Mutating a minibinder against a bS18 acetyltransferase

The target is the [ribosomal protein bS18]-alanine N-acetyltransferase of Secundilactobacillus. The starting design is a helical minibinder of 70 residues, and the modelling does not settle on where it sits on the target. All structures and all shifts in binding described here are computed, and none has been checked by experiment.

Target sequence: MAAELTFQLLTVEEKRQNQLPKQIYQIADAAYPAGSPWKVQAFRSELNRPDSQYLVARQGKQLVGFLAATQVLDQVDITNVAVLPNVQRQHVGTQLFQTWFATLEQGNQVFLEVRQSNQKAIGLYQSLGFARIGERKNYYRDPEEDAILMMKQV

Starting binder: MDRREEVRELIREFFPEEDREELWRIFEEHEPKDRSEEFIRAIRSKGFSPEQIWLFRHMRRVLRGLPPAA

Co-folded model of the target and the binder:
């Protein structure tokens, strides 16, 4: 049987698995041009928070992508989205977002930031219903760059 | 501390002067205990912009010593 893409919002117990922070780090490290923006311990810290949400994509048993967010009331902040290069042509990023939106309640506000230069990601986010709401100077490092702030009303 | 000063500067930069002391008290009393809900309620009752509401995410990351979101 060919390995099928599956998507899962992790439970509290699954978020606490000891090996998961390293697996998430490895996906981010492979997905971002400059490597992972967060170290393993930062991912471990976020995974251990009750307000964090991790939606994972698997091909068979292998983790191939994830979307991470935190939620307080109706305010949802995306912190990381990463997909392994070898499955990016399968629209895994779009499917992560669409599957995740289906888990949110109407009225939730979803926030993200993105490098000003990342026009492809900005275009994708606009197609998913995000709109620009502002900017933050010098938000990113290595290289230093402004962020575009975006929000979606669910 | 540098992290706490950064948060005070963000509050000063993005929020009206008449609200800053209240927002700082709520933040200072509750953010070490991760009571972000009270802060969000306070800023929403004032009718702040979406960018001002987003600031909560940034302030939490600053206090935790986390890098910028990717």
């Amino acid at each position: 049987m060919a390995a099928e893409l599956t998507f899962q919002l992790l439970t509290v117990e699954e978020k606490r698995q000891n090996q998961l922070p390293k697996q998430i780090y490895q996906i981010a490290d492979a997905a971002y041009p400059a490597g992972s923006p967060w170290k393993v311990q930062a991912f471990r810290s976020e995974l251990n928070r009750p307000d964090s949400q991790y939606l994972v994509a698997r091909q068979g048993k292998q983790l191939v992508g994830f979307l991470a967010a935190t939620q307080v009331l109706d305010q949802v902040d995306i912190t990381n989205v990463a997909v392994l290069p070898n499955v990016q042509r399968q629209h895994v990023g779009t499917q992560l977002f669409q599957t995740w939106f289906a888990t949110l309640e109407q009225g939730n506000q979803v926030f993200l930031e993105v490098r000003q230069s990342n026009q492809k990601a900005i275009g994708l986010y606009q197609s998913l219903g995000f709109a620009r709401i502002g900017e933050r100077k010098n938000y990113y490092r290595d290289p230093e760059e402004d962020a575009i702030l975006m929000m979606k009303q669910v | 501390m540098d992290r706490r000063e950064e948060v005070r500067e963000l509050i000063r930069e993005f929020f009206p002067e008449e609200d800053r002391e209240e927002l700082w008290r709520i933040f200072e009393e509750h953010e070490p205990k991760d009571r972000s809900e009270e802060f969000i309620r306070a800023i929403r009752s004032k009718g702040f912009s979406p960018e001002q509401i987003w600031l909560f995410r940034h302030m939490r990351r600053v206090l935790r010593g986390l890098p910028p979101a990717a």

Every mutation is in the binder, and each mutant is built on and compared with the best design so far, initially the starting design.

The first mutant is I40→S, in helix 3, where the isoleucine has no defined partner. The change is computed to be about neutral. With this smaller, polar side chain the binder's placement stays uncertain, and the mutation is dropped.

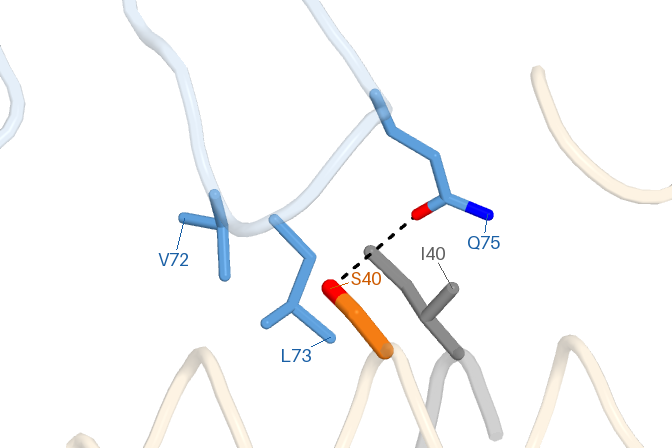
I40→S near target V72, L73 and Q75, with the old side chain in gray, the new one in orange and target residues in blue. Only one of the repeated predictions is pictured each time, with dashes for its possible hydrogen bonds; the description keeps to bonds found in a majority of the models.

E13→V replaces an acid in helix 1, also without a known contact. The swap is computed to be unfavorable and is discarded. Neither version docks reliably, so contacts cannot explain the loss.

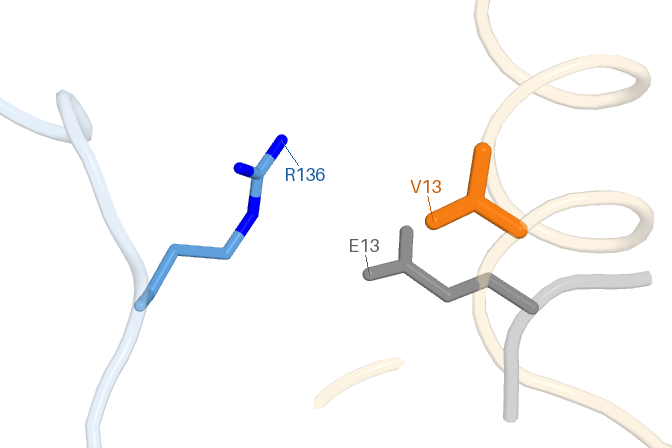
E13→V, shown with target R136.

I40→A comes next, together with E51→F in helix 4; neither original residue has an established partner. The computed effect is close to neutral. A40 lies against target V72 and F51 against target R136 and L149, but these contacts bring no predicted advantage, and the starting design stays.

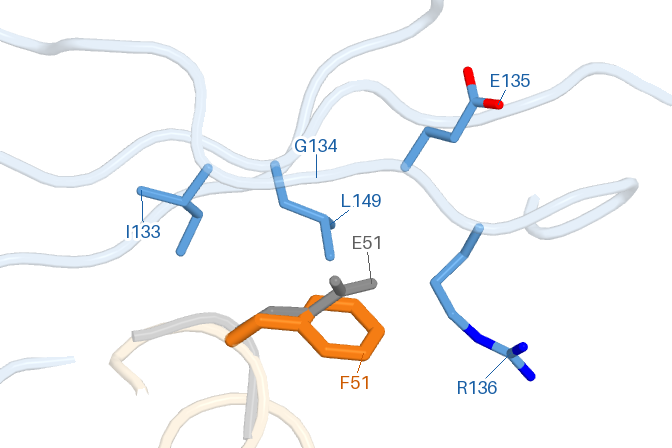
E51→F beside target I133, R136 and L149.

D34→F and A69→V, both in loops, are combined with R44→Y in helix 3, again with no contacts to go on. This set comes out as unfavorable in the computation. The added hydrophobic surface yields no settled binding mode, and the loss cannot be traced to any one mutation.

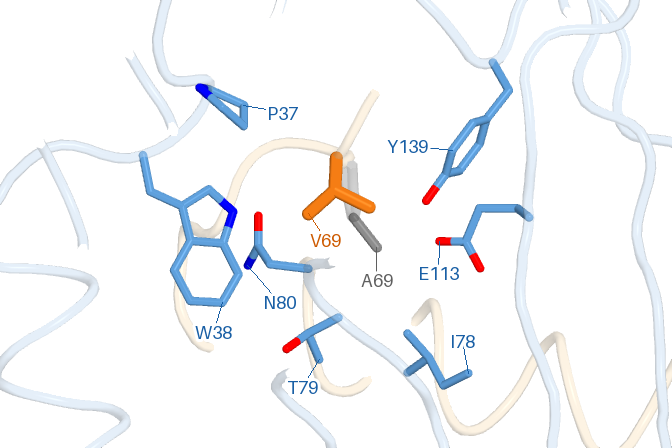
A69→V with target W38, T79, N80 and Y139.

R57→H exchanges an arginine of helix 4, so far without a defined partner, for a compact ring. It is computed to be strongly favorable. The binder now takes a definite position, with H57 against target Q75, D77 and F111. A short, flat, polar side chain probably fits this strand surface better than a long, flexible one. This mutant becomes the best design so far.

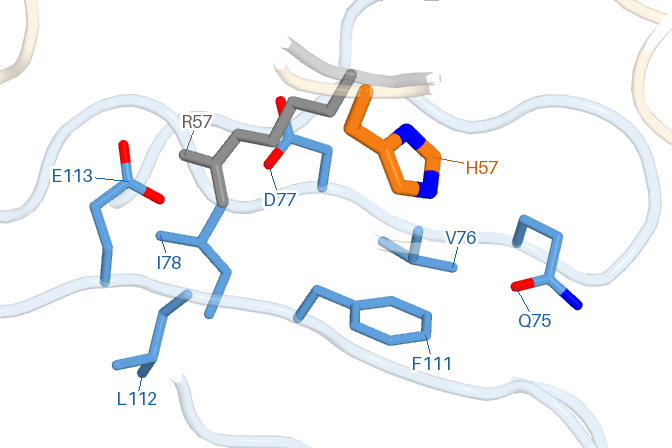
R57→H with target Q75, D77 and F111.

The next mutant carries I53→F and L55→V in helix 4 and A70→N at the C-terminus. I53 rests on target Q75 and F111, L55 has no lasting contact, and A70 touches target Y32. The combination is computed to be favorable, and all three are kept. F53 has the same partners as I53, V55 stays free of the target, and N70 only grazes target Y32, E113, R115, Y125 and Y140. Elsewhere, binder E13 gains a salt bridge to target R136 and binder P67 meets target P37, while binder E51 and A69 lose contact with target L149 and N80, respectively. An aromatic ring may suit the F111 patch, but its share of the gain is not isolated.

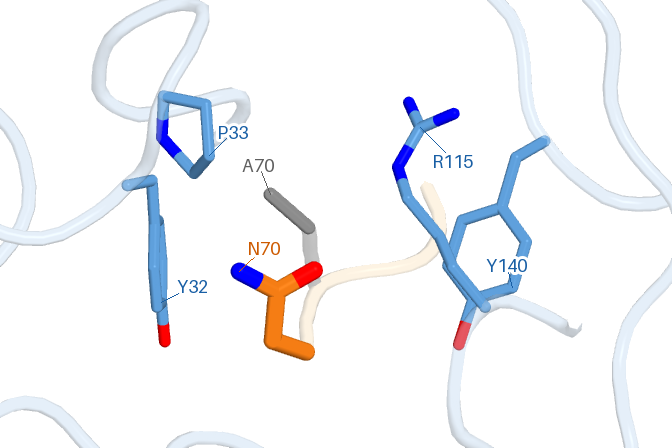
A70→N with target Y32, R115 and Y140.

S36→A removes the hydroxyl from a helix 3 residue that touches target V72. Predicted binding is essentially unchanged. Alanine makes the same contact, suggesting that the hydroxyl matters little. S36 stays.

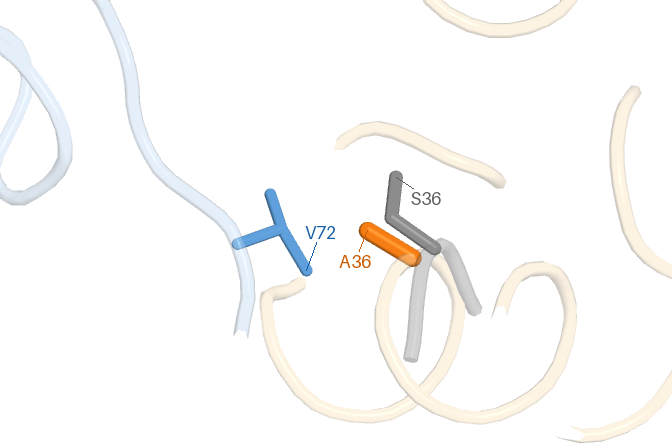
S36→A next to target V72.

In the C-terminal loop, L66→N alters a leucine lying against target W38 and E46. The computation finds this strongly unfavorable, and it is rejected. N66 still reaches W38 but loses E46. Binder R64 also loses its salt bridge to E46, and binder W54 no longer presses against target E113. Leucine probably anchors the loop on the tryptophan in a way that a polar amide cannot, steadying other contacts as well.

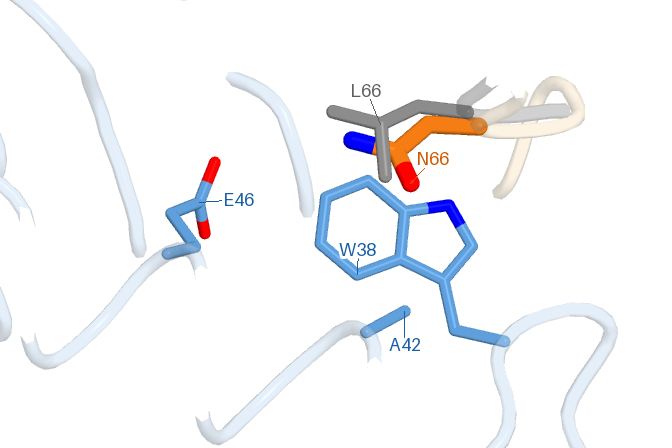
L66→N with target W38, A42 and E46.

E6→R in helix 1 is paired with D34→G. E6 has no persistent contact, and D34 just brushes target R49. Together they are computed to be favorable, giving a new best design so far. Neither new residue holds a contact with the target, so the interface does not explain the gain. Overall charge or loop flexibility could be involved.

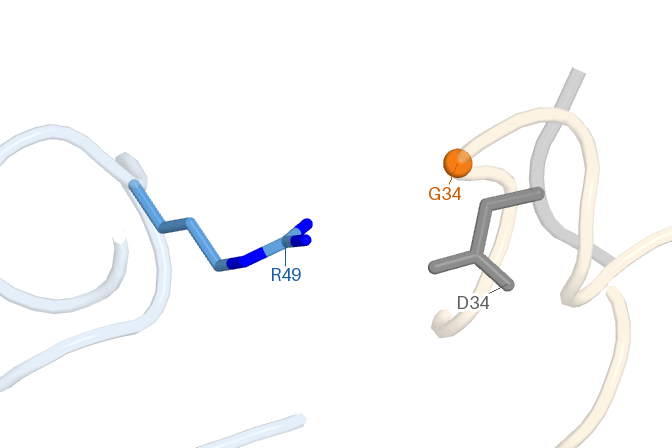
D34→G near target R49.

K33→N, G34→D and H57→R follow. The two loop residues are clear of the target, while H57 hydrogen-bonds to target Q75 and nestles against Q75, D77 and F111. The result is computed to be strongly unfavorable, and the mutant is set aside. N33 and D34 make no lasting contacts. R57 keeps the hydrogen bond and touches D77 and F111, but loses the packing against Q75. Binder R6 also comes close to the like charge of target R136, although binder E51 and A69 gain contacts. Given the earlier effect of R57→H alone, losing the histidine is the likeliest main cause.

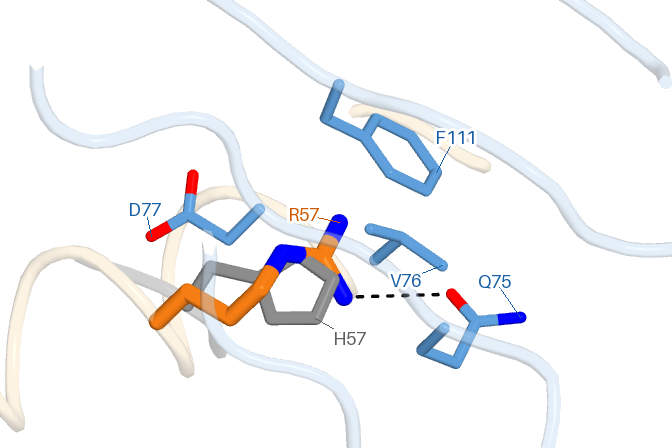
H57→R with target Q75, D77 and F111.

S36→V and N70→M make two polar positions hydrophobic. S36 touches target V72, and in the best design so far N70 hydrogen-bonds to the backbone of target E113. This pair is computed to be unfavorable and is not kept. V36 stays on V72, while M70 trades the hydrogen bond for contact with target I78, T79, N80, V81, L112 and Y125. Binder P50 loses target M151, and binder E51 gains target L149. Burying the methionine may shift the binder at a cost, though the valine could also be responsible.

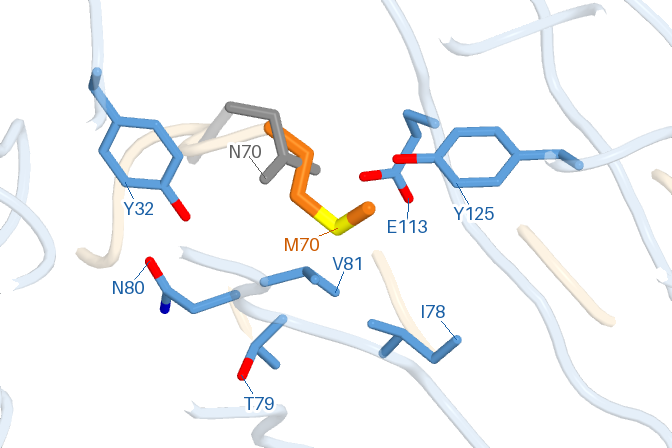
N70→M with target T79, N80, V81, E113 and Y125.

R41→E, F53→Y and N70→D are tested together. R41, in helix 3, leans on target L73, F53 on target Q75 and F111, and N70 bonds to the target E113 backbone. The net computed change is negligible. E41 only skims L73, and Y53 keeps both partners. D70 gives up the backbone bond, forms a salt bridge with target R115 and touches target Y32 and Y140. Gains and losses may cancel, and none of the three is carried forward.

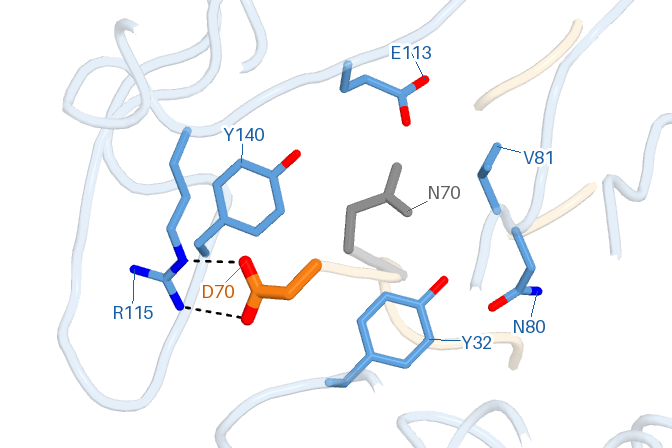
N70→D with target Y32, E113, R115 and Y140.

E37→T shortens a helix 3 side chain that spans target V72 and L73. This mutation is computed to be unfavorable, so E37 remains. Threonine retains only L73. The glutamate's reach probably matters, and a β-branched residue also tends to suit a helix less well.

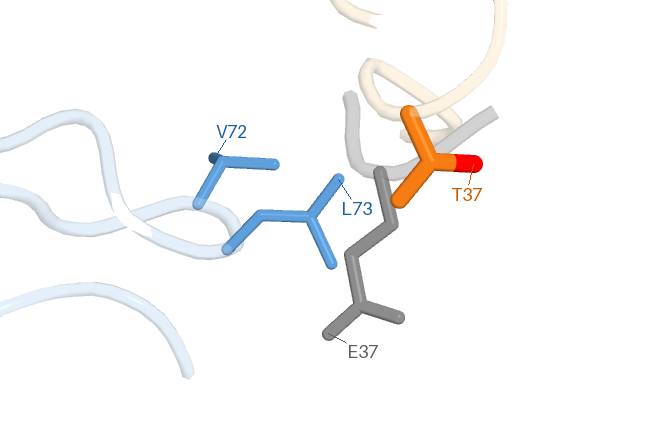
E37→T with target V72 and L73.

W54→Y, R60→K and R64→V all fall in helix 4. W54 contacts target F111, E113, R136, Y139 and L149 and hydrogen-bonds to E113. R60 lightly touches target T70, V72 and D77, and R64 forms salt bridges to target E46 and D51 while lying against target R49. The computed outcome is strongly unfavorable, and all three are discarded. Y54 keeps the hydrogen bond but loses R136 and Y139. V64 retains only R49, while K60 pairs with D51 but sits near the positive R49. Contacts also rearrange along binder residues 67 to 69. The smaller ring and the lost R64 salt bridges are both plausible causes.

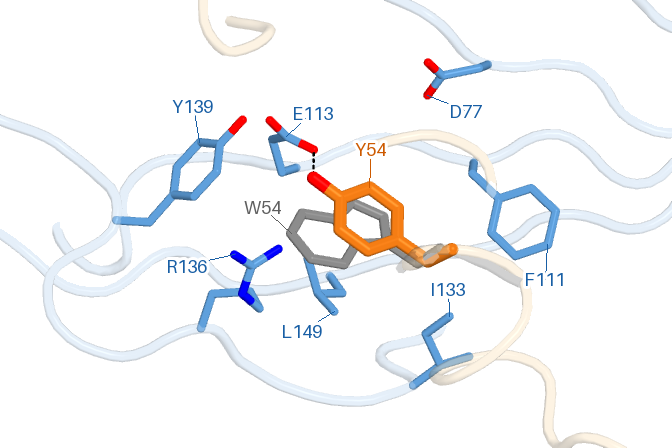
W54→Y with target F111, E113, R136, Y139 and L149.

Another mutant combines R44→F, H57→L and H58→L. R44 grazes target L73 and D74, H57 has its hydrogen bond and packing around target Q75, and H58, in helix 4, touches target Y139. It is computed to be unfavorable and goes no further. F44 has no regular partner, L58 keeps Y139, and L57 keeps target D77 and F111 but loses Q75 entirely. Binder I40 and L66 lose target V72 and E46, respectively, while binder E51 and R60 gain contacts. Leucine cannot supply the hydrogen bond at 57, which may account for part of the loss.

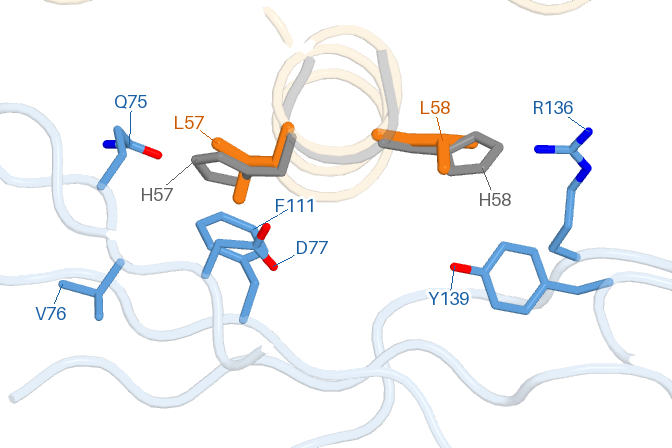
H57→L and H58→L with target Q75, D77, F111 and Y139.

R41→M puts an uncharged chain where arginine leans on target L73. The change is computed to be roughly neutral and is not adopted. M41 has only a glancing contact with L73, and binder I40 loses target V72, apparently at little cost.

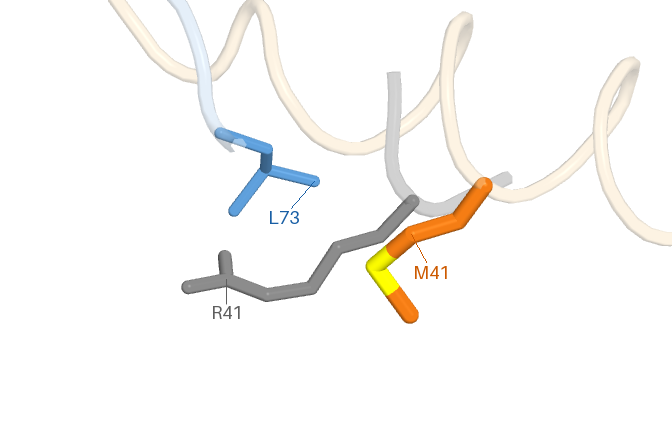
R41→M beside target L73.

R41→K keeps the positive charge at that same L73 contact. Predicted binding hardly moves. Lysine has no consistent contact with the target, which suggests that position 41 contributes little. R41 is retained.

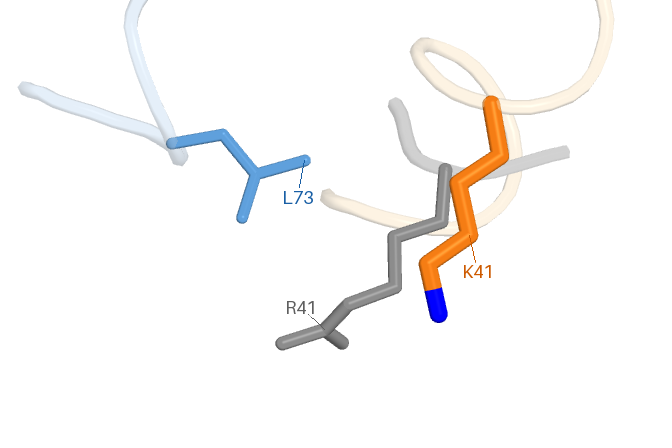
R41→K beside target L73.

E51→A trims a glutamate that skirts target I133, G134, E135 and L149. No appreciable difference is computed, and E51 stays. A51 only brushes I133, while binder F56 gains and binder I40 loses contact with target V72. Position 51 appears to be peripheral.

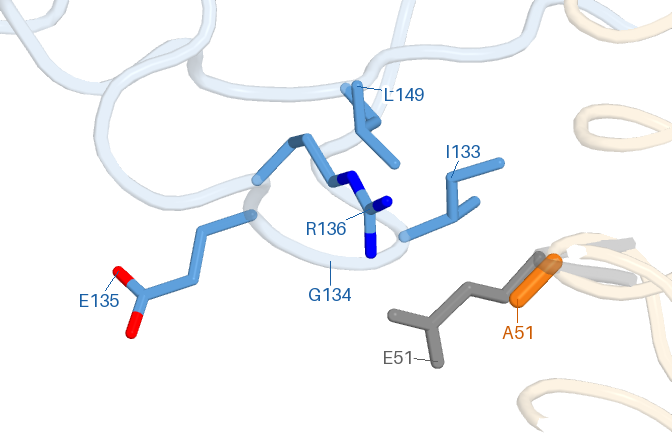
E51→A with target I133, G134, E135 and L149.

The best design overall carries E6→R, D34→G, I53→F, L55→V, R57→H and A70→N. Its interface is modelled with confidence, and its predicted binding is far more favorable than that of the starting design.

Final binder: MDRRERVRELIREFFPEEDREELWRIFEEHEPKGRSEEFIRAIRSKGFSPEQFWVFHHMRRVLRGLPPAN

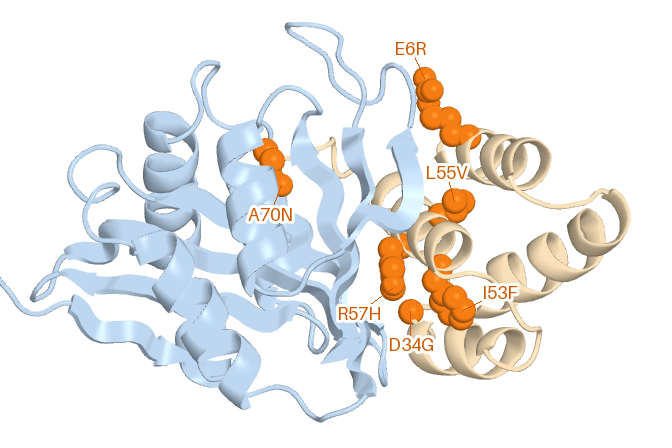
The final complex, with the target in pale blue, the binder in pale orange and the side chains that differ from the start as orange spheres.

The predictions favor a binder that lays helix 4 across the target's strands. Histidine at binder position 57, combining a compact ring with a hydrogen bond to target Q75, has the clearest support. Around it, the favored design has an aromatic residue at 53 against target F111, and tryptophan at 54 reaching from target F111 and E113 to R136 and Y139. Binder R61 pairs with target D77 and E113, and binder R64 with target E46 and D51. W54 and R64 are only tested jointly, and R61 is never varied, so their individual roles are less certain.

Outside that helix, the models favor hydrophobic leucine at binder position 66 against target W38, glutamate at 37 long enough to cover target V72 and L73, and, more tentatively, a small polar residue at 70. Binder positions 41 and 51 look tolerant, and 36 accepts serine or alanine. The changes the predictions argue against are arginine at 57, asparagine at 66, threonine at 37, and shrinking W54 and R64 together. Extra hydrophobic contacts or a new salt bridge do not by themselves ensure better predicted binding.